Side-chain changes in an antibody Fv directed at an XRE-family regulator

The target was an XRE-family DNA-binding transcriptional regulator from the Chryseobacterium group, or possibly one domain of it: MQLRIKEVAKRKGYTMVRLSEILKLDATTMSRYNSGTVEPPLSRLEQIAKELDCEIVELLPVGEKFGHWEINGEWLGIRKK

The starting Fv had a heavy chain (HC) and a light chain (LC), each numbered sequentially: VH: QVQLQESGPGLVKPSETLSLTCTVSGFSVSKDDWHWVRQAPGKGLEWLGVINDGGNPYYNTPFTSRLTISVDTSKNQFSLKLSSVTAADTAVYYCARERSTRLSHWGQGTLVTVSS VL: EIVLTQSPDFQSVTPKEKVTITCRASQSIGISLHWYQQKPDQSPKLLIKHVDILQSGIPSRFSGSGSGTDFTLTINSLEAEDAATYYCQQLDDNILTFGQGTKLEIK

Backbone model:
């Protein structure tokens, strides 16, 4: 399951390298979490969401029938397509 | 959108207990860490303490004997009690939400005056 | 306890000039240093997090730098609205400290 860590981080002004440094996490491991090669613990997703000042759900894919809704860089929620 | 609002008496007599409540909306008070900060007139910010998401408080050293921070999850509130107040405790009191080591959301602040 | 010492305490500055404010920690805090802006009669506002990441909505004329014990907030071209008091802040082992503040006024 591919996550949205890189996308949300970029919107918040973080590079993946800088985010990994702040969280004291290896950048390769962070990249693998985002690609779905390695599944992160839920507690790690909480830490990432807290650092990015976002909801955990913003980091998750929402399937084919729903989409993340954003206007002018602000996340507004999840809506049916 | 998370909002914080302080409430409580604006005037407290010396030697009594200062009691304030922060009402949180848009987020559960049982999540995250919640801080109290004060600012005496014309002075800098002074951190009082925090209550973490496990309900454990941590206090700034000068206040450890007088300060109690608690949470009421049923009302989505956290509270401050400062006992044995003096004129030196006159300040604007802020509640604040921590997101990963910084205070990202602040209340508007409430002035508490300690006067006989 | 980690002490944060800001310099200067007060600075009177001309619009469009570059302003530099420093924060020195009594021991290394890595990159866990944040900056706040407080205008008169307002709550503090988070300005910069983790040394150099601007909070959303903060103008690009603000920047931060440093690591370890020495940190700097820079306003590259001062605007009149930037007249405020600025605070640095760290949190280590559940204990939060602020610098004493730096007040900027417009000449």
């Amino acid at each position: 399951m591919q996550l949205r860590i890189k996308e949300v981080a970029k919107r918040k002004g973080y590079t993946m390298v800088r985010l990994s440094e702040i969280l004291k996490l290896d950048a390769t491991t962070m990249s693998r979490y985002n690609s779905g090669t390695v599944e992160p613990p839920l507690s790690r997703l909480e830490q990432i969401a807290k650092e990015l000042d976002c909801e955990i759900v913003e980091l998750l894919p929402v399937g084919e029938k729903f989409g993340h809704w954003e206007i002018n860089g602000e996340w507004l929620g999840i809506r049916k397509k | 959108q998370v909002q914080l609002q302080e409430s409580g008496p604006g005037l407290v007599k010396p030697s009594e207990t200062l009691s304030l409540t922060c009402t949180v909306s848009g987020f559960s008070v049982s999540k995250d860490d919640w801080h109290w900060v004060r600012q005496a007139p014309g002075k800098g910010l002074e951190w009082l303490g925090v209550i973490n998401d496990g309900g454990n408080p941590y206090y700034n050293t000068p206040f450890t004997s007088r300060l109690t921070i608690s949470v009421d999850t049923s009302k989505n509130q956290f509270s401050l009690k400062l006992s044995s107040v003096t004129a030196a405790d006159t300040a604007v009191y802020y509640c604040a939400r921590e997101r990963s080591t910084r205070l990202s959301h602040w209340g508007q602040g409430t002035l508490v005056t300690v006067s006989s | 306890e980690i002490v944060l010492t800001q310099s200067p305490d007060f600075q009177s500055v001309t619009p469009k000039e570059k302003v530099t404010i420093t924060c020195r920690a009594s021991q290394s805090i890595g990159i866990s240093l944040h900056w706040y802006q407080q205008k008169p009669d307002q709550s503090p506002k988070l300005l910069i997090k983790h040394v150099d990441i601007l909070q959303s909505g903060i103008p690009s004329r603000f920047s931060g730098s440093g690591s370890g014990t020495d940190f700097t907030l820079t306003i590259n071209s001062l605007e009149a609205e930037d007249a405020a008091t600025y605070y640095c802040q760290q949190l280590d082992d559940n204990i939060l400290t602020f610098g004493q503040g730096t007040k900027l006024e417009i000449k």

Every structure and effect on binding described here came from computation rather than experiment.

The first variant changed D to T at HC position 53, in CDR-H2, where the aspartate only grazed target K50. This yielded a binder predicted to be equivalent to the starting design, which remained the current lead. The threonine made no lasting contact, while LC I31 gained packing against target R18. The aspartate apparently contributed little in this pose.

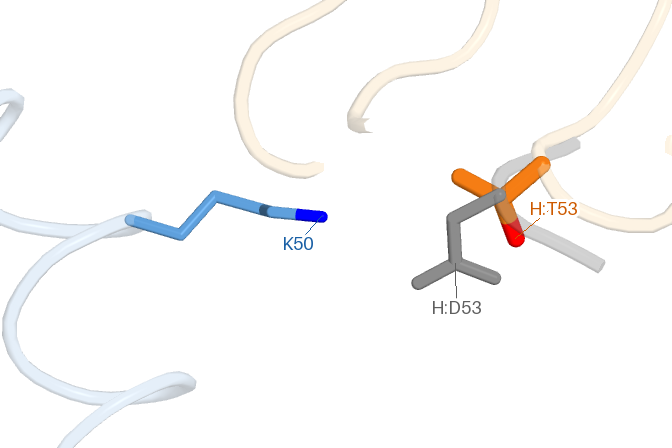
The change of D to T at HC position 53 is shown near target K50, with the old side chain gray, the new one orange and the target blue. These views use one predicted model apiece and draw its polar contacts as dashes; a bond that most other predictions lack is treated as absent in the text.

The second variant changed K to M at LC framework position 49, along with D to Q at position 52 and I to V at position 53 in CDR-L2. LC K49 and I53 had packed against target Y14, and LC D52 had formed a salt bridge with target R18. The outcome was a predicted loss of binding, and the changes were discarded. No reliable pose emerged, although removing a charge pair while altering both neighbours of target Y14 may have loosened this patch.

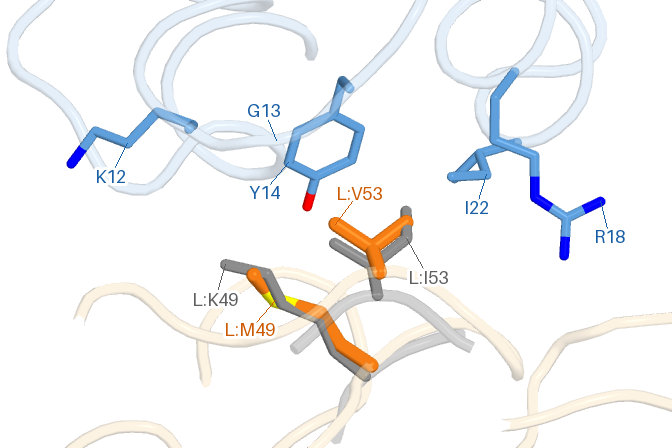
The changes of I to V at LC position 53 and K to M at position 49 are shown with target K12, G13, Y14, R18 and I22.

In CDR-H3, S was changed to T at HC position 104, which lay in marginal contact with target D53. The change was predicted to leave the Fv binding more tightly, and this variant became the current lead. Threonine adds a methyl group and restricts the backbone, but its contact was just as marginal, so the contacts did not explain the gain.

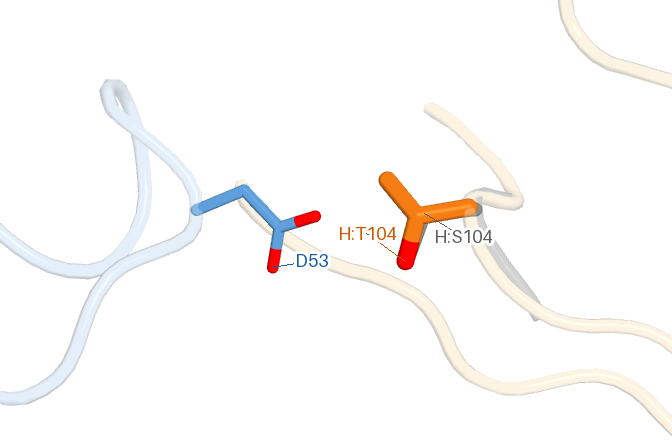
The change of S to T at HC position 104 is shown beside target D53.

Next, H was changed to P at LC position 50, in CDR-L2. The histidine had packed against target I22 and E51, hydrogen-bonded to that glutamate and made a backbone hydrogen bond with target R18. The change yielded a looser predicted binder and was dropped. Proline kept only the packing on target I22. It has neither a polar side chain nor a backbone NH, and the missing hydrogen bonds probably accounted for the loss.

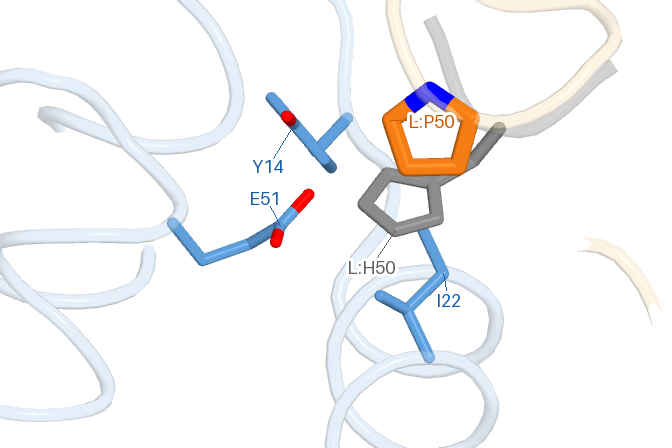
The change of H to P at LC position 50 is shown with target Y14, I22 and E51.

The fifth variant changed R to W at HC position 99, in CDR-H3. The arginine had rested against target K50 and D53, forming a salt bridge with the latter and a hydrogen bond to the backbone of target C54. The outcome was a large predicted loss of binding, and the current lead stood. The variant could not be placed with confidence. A rigid, neutral indole presumably could not replace a flexible cation that reached both an acid and the backbone.

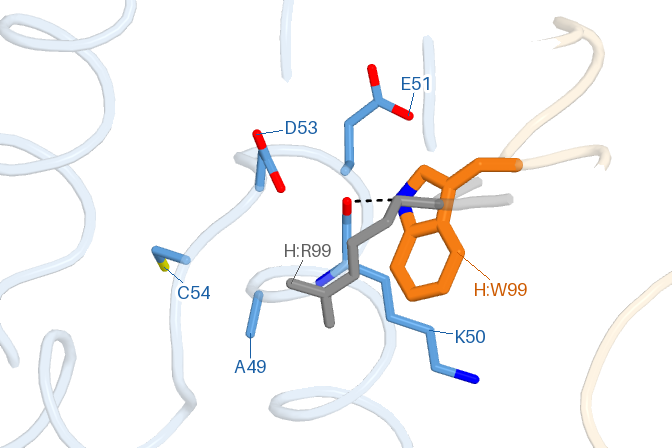
The change of R to W at HC position 99 is shown with target A49, K50, E51, D53 and C54.

Three HC changes were then combined: D to I at position 53, R to Y at position 99 and S to K at position 100. The aspartate had brushed target K50, the arginine had engaged target K50, D53 and C54, and the serine had packed on target K50 and E51, hydrogen-bonding to the latter. Together they were predicted to leave the Fv binding far less tightly, and none was kept. The pose was uncertain. Losing the arginine was a plausible cause, though a new lysine near target K50 could also have contributed.

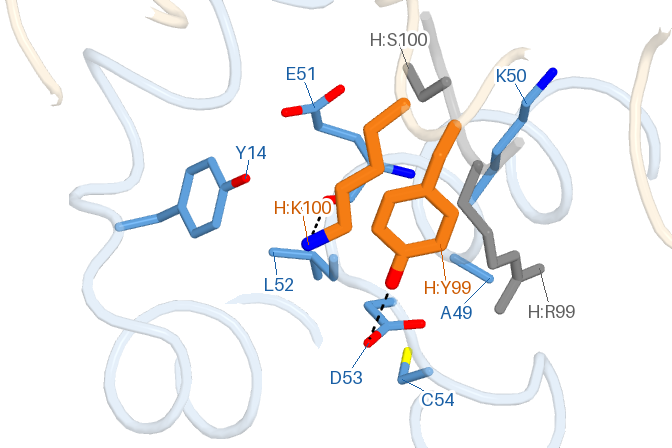
The changes of S to K at HC position 100 and R to Y at position 99 are shown with target Y14 and A49 through C54.

The seventh variant changed only R to Y at HC position 99, replacing the partner of target K50, D53 and C54. This yielded a much looser predicted binder, without a dependable pose, and was rejected. This change alone therefore sufficed for a large loss. Like tryptophan, tyrosine offered an aromatic ring where the target's aspartate seemed to call for a positive charge.

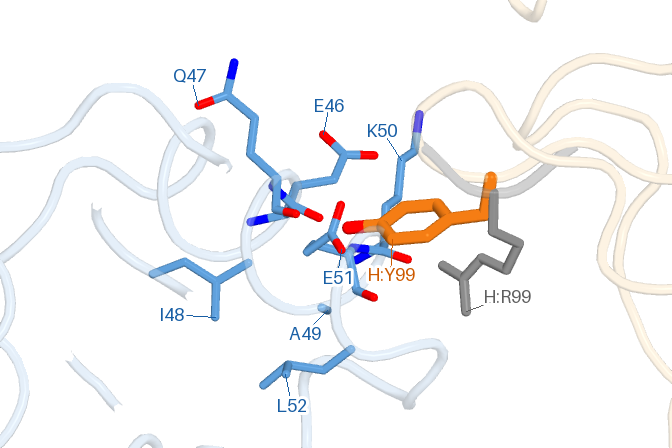
The change of R to Y at HC position 99 is overlaid on the earlier design's pose, with target E46 through L52.

The change of D to T at HC position 53, on the fringe of target K50, was then repeated in the presence of HC T104. The outcome was no real change in predicted binding, and the current lead was retained. Threonine also grazed target K50, while HC R99 lost its packing on target D53. The position again appeared tolerant.

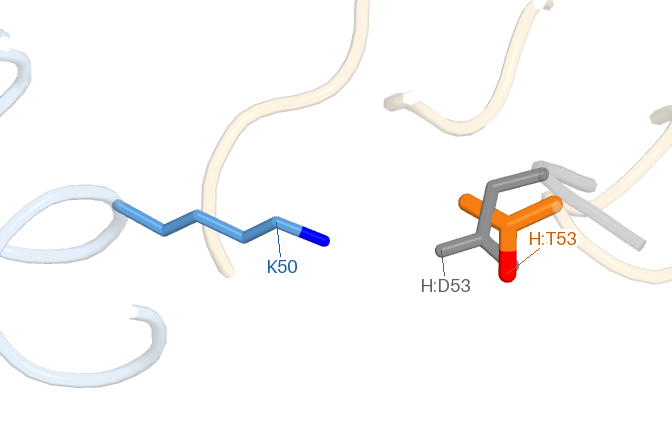
The change of D to T at HC position 53 is shown beside target K50.

The ninth variant changed D to S at HC position 53, T to S at HC position 104 and D to G at LC position 93, in CDR-L3. The HC residues had lightly touched target K50 and D53, respectively, and the LC residue had no persistent contact. The set was predicted to leave the Fv binding less tightly and was not adopted. Of the new residues, only HC S104 brushed the target. HC R99 gained a hydrogen bond to the backbone of target A49 but lost its packing on target D53. Undoing the earlier gain at HC position 104 was a likely contributor.

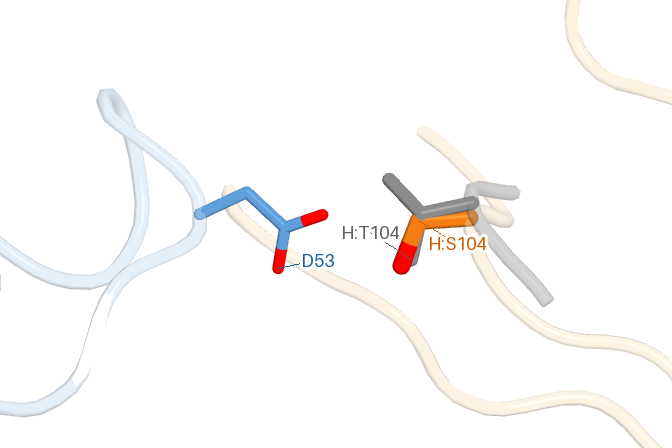
The change of T to S at HC position 104 is shown beside target D53.

Another variant changed R to T at HC position 99, R to K at HC position 102 and D to Y at LC position 52. These residues had formed salt bridges with target D53, E51 and R18, respectively, and HC R102, in CDR-H3, had also packed on its glutamate partner and hydrogen-bonded to its backbone. The outcome was a large predicted loss of binding, and the variant was discarded. No trustworthy pose was obtained, but removing two charge pairs at once offered a reasonable explanation.

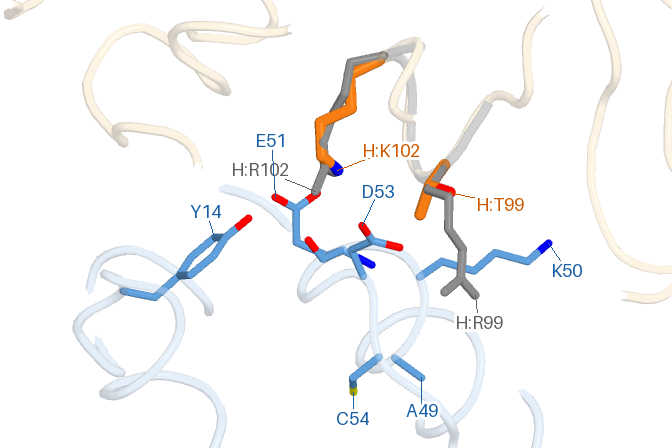
The changes of R to T at HC position 99 and R to K at position 102 are overlaid on the earlier design's pose, with target Y14, A49, K50, E51, D53 and C54.

The eleventh variant changed K to L at HC position 31 in CDR-H1, Q to N at LC position 55 in CDR-L2, and D to N at LC position 93. Only the glutamine had reached the target, skimming its D53. The combination was predicted to leave the Fv binding more tightly, and it became the current lead. HC L31 now grazed target K50, and neither asparagine made a stable contact. Removing a positive charge near that lysine may have helped, but no single change could be credited.

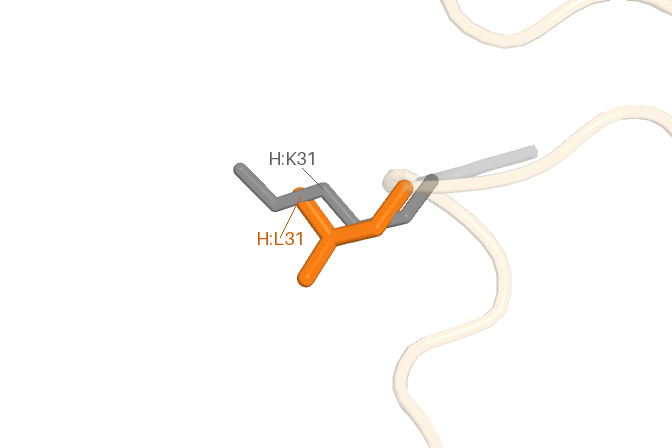
The change of K to L at HC position 31 is shown, with no target residue near enough to draw.

Within CDR-H3, S was then changed to G at HC position 100, R to K at position 102 and T to K at position 104. The serine and arginine had both packed on and bonded to target E51, and the threonine by now packed on target D53. This yielded a looser predicted binder, which was set aside. HC K104 added a salt bridge to target D53, and HC K102 kept the polar contacts with target E51 but lost the packing. The glycine scarcely reached target K50 and E51. The extra charge pair seemingly could not offset a poorer fit around the glutamate.

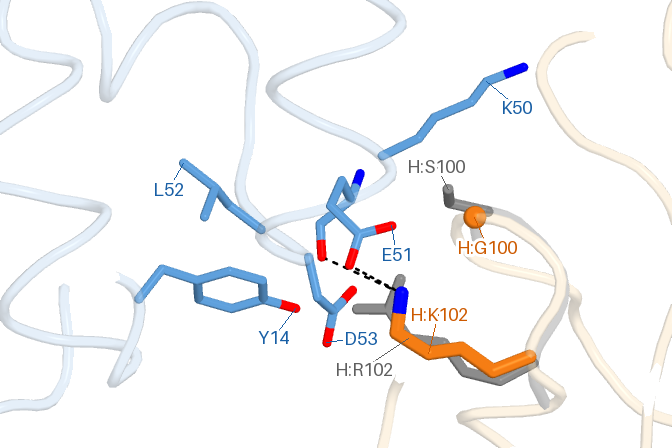
The changes of R to K at HC position 102 and S to G at position 100 are shown with target Y14 and K50 through D53.

The thirteenth variant changed D to S at HC position 53, G to S at position 54 and T to A at position 104. In the current lead, the aspartate formed a salt bridge with target K50 but sat near the like-charged target E46. The glycine had no regular partner, and the threonine packed on target D53. The outcome was essentially unchanged predicted binding, so the current lead stayed. Neither serine engaged the target, the alanine only brushed target D53, and HC H105 gained a hydrogen bond to that residue. This bond and the relief of repulsion may have balanced the lost contacts.

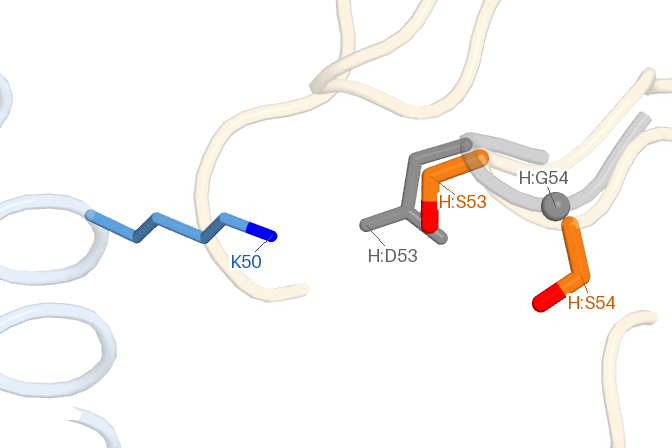
The changes of D to S at HC position 53 and G to S at position 54 are shown near target K50.

In the framework, K was changed to W at LC position 49, where the lysine lay against target Y14. The change was predicted to leave the Fv binding less tightly and was not kept. Tryptophan preserved that packing and added a hydrogen bond to the tyrosine, but LC H50 lost its packing on target E51. The bulky ring may have gained its contact at its neighbour's expense.

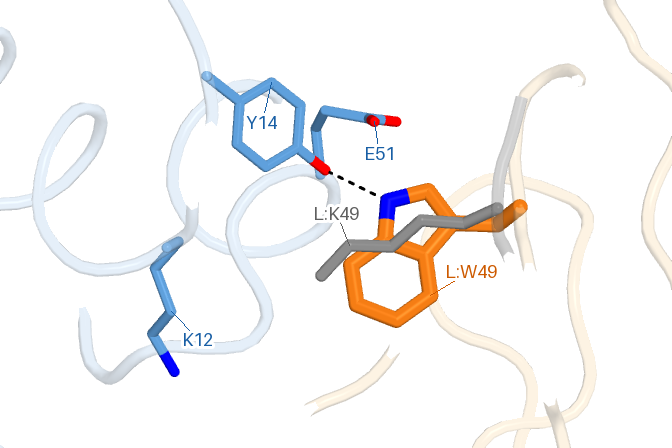
The change of K to W at LC position 49 is shown with target K12, Y14 and E51.

The fifteenth variant changed S to P at HC position 100, where serine packed on target K50 and E51 and hydrogen-bonded to the latter. This yielded a binder predicted to match the current lead, which it did not replace. Proline packed only on target K50, and HC R99 lost its hydrogen bond to the backbone of target C54. Neither hydrogen bond appeared essential, perhaps because proline compensated by stiffening the loop.

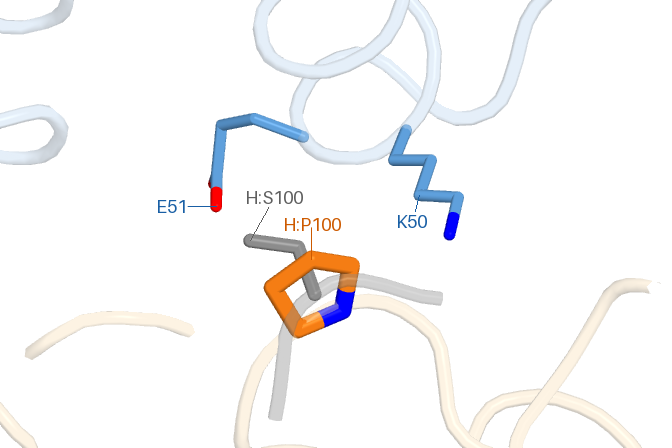
The change of S to P at HC position 100 is shown with target K50 and E51.

In CDR-L2, H was changed to N at LC position 50, D to Y at position 52 and I to L at position 53. The histidine had contacted target R18, I22 and E51, the aspartate had paired with target R18, and the isoleucine had packed on target Y14. The outcome was a large predicted loss of binding, and all three were dropped. The complex could not be modelled reliably. As in the second variant, the loss of a salt bridge together with reshaped packing was a plausible cause.

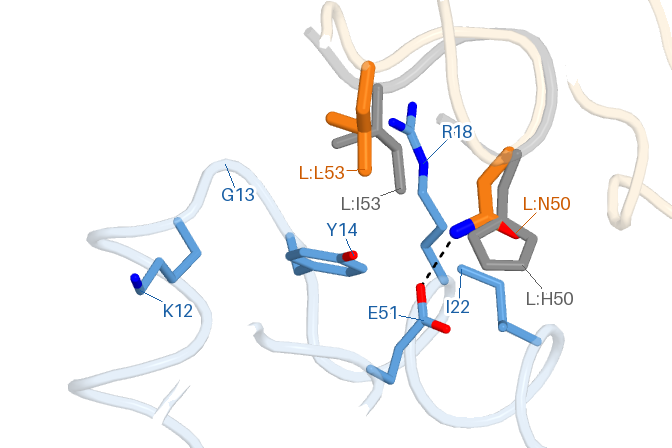
The changes of H to N at LC position 50 and I to L at position 53 are shown with target K12, G13, Y14, R18, I22 and E51.

The seventeenth variant changed D to L at HC position 32, in CDR-H1. This aspartate had formed a salt bridge with target K50 in the starting design but only skimmed it in the current lead. The change was predicted to leave the Fv binding far less tightly and was rejected. No convincing pose was found, and so faint a contact did not explain so large a loss. The acid may have attracted the lysine from a distance or supported the neighbouring loops.

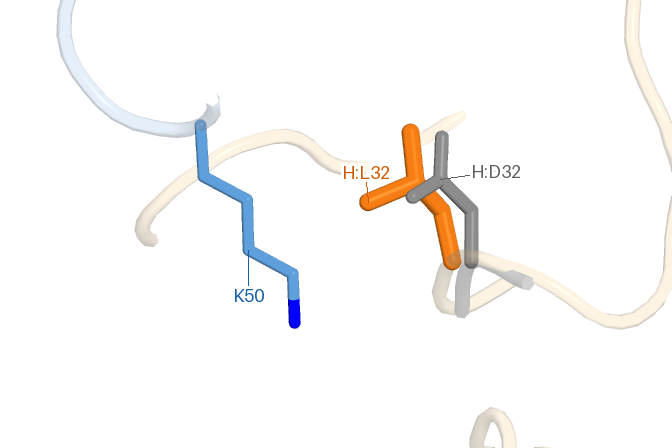
The change of D to L at HC position 32 is shown near target K50.

In CDR-H3, E was changed to Q at HC position 98, which had no sustained contact with the target. This yielded a tighter predicted binder, which became the current lead. Glutamine likewise stayed clear of the target, and HC S100 lost its packing on target K50, so the contacts did not account for the gain. Removing a negative charge from a loop facing target E51 and D53 may have eased repulsion.

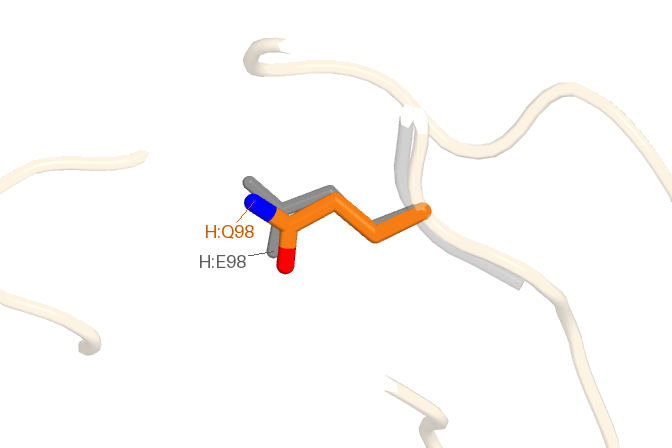
The change of E to Q at HC position 98 is shown, with no target residue near enough to draw.

This variant was the best overall, carrying HC L31, Q98 and T104 and LC N55 and N93. It was predicted to bind far better than the starting design, and its interface was modelled with moderate confidence. Its sequence was: VH: QVQLQESGPGLVKPSETLSLTCTVSGFSVSLDDWHWVRQAPGKGLEWLGVINDGGNPYYNTPFTSRLTISVDTSKNQFSLKLSSVTAADTAVYYCARQRSTRLTHWGQGTLVTVSS VL: EIVLTQSPDFQSVTPKEKVTITCRASQSIGISLHWYQQKPDQSPKLLIKHVDILNSGIPSRFSGSGSGTDFTLTINSLEAEDAATYYCQQLDNNILTFGQGTKLEIK

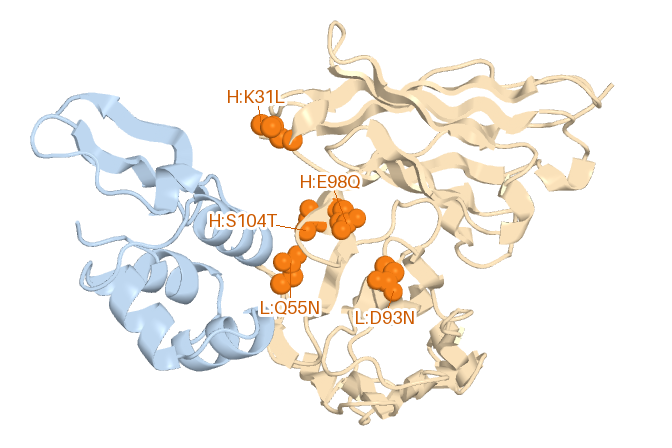
The final complex is shown with the target pale blue, the binder pale orange and the side chains that differ from the start as orange spheres.

Taken together, the predictions favored a positively charged CDR-H3 against the target's acidic residues. In the final model, HC R97 and R99 paired with target D53, HC T104 packed against it, and HC R102 paired with target E51. HC position 100 accepted serine or proline. On the LC side, the favored arrangement had a hydrogen-bonding histidine at position 50 against target I22 and E51, an acid at position 52 opposite target R18, K49 and I53 on target Y14, and I31 on target E21 and I22. HC D53 paired with target K50 but appeared replaceable, whereas HC D32 mattered more than its contacts suggested.

The predictions disfavored aromatic residues at HC position 99, leucine at HC position 32, tryptophan at LC position 49, proline at LC position 50, and combinations that removed LC D52. Predicted gains came from keeping the central charge pairs and making modest changes around them, including the removal of charges that had no steady partner on the target.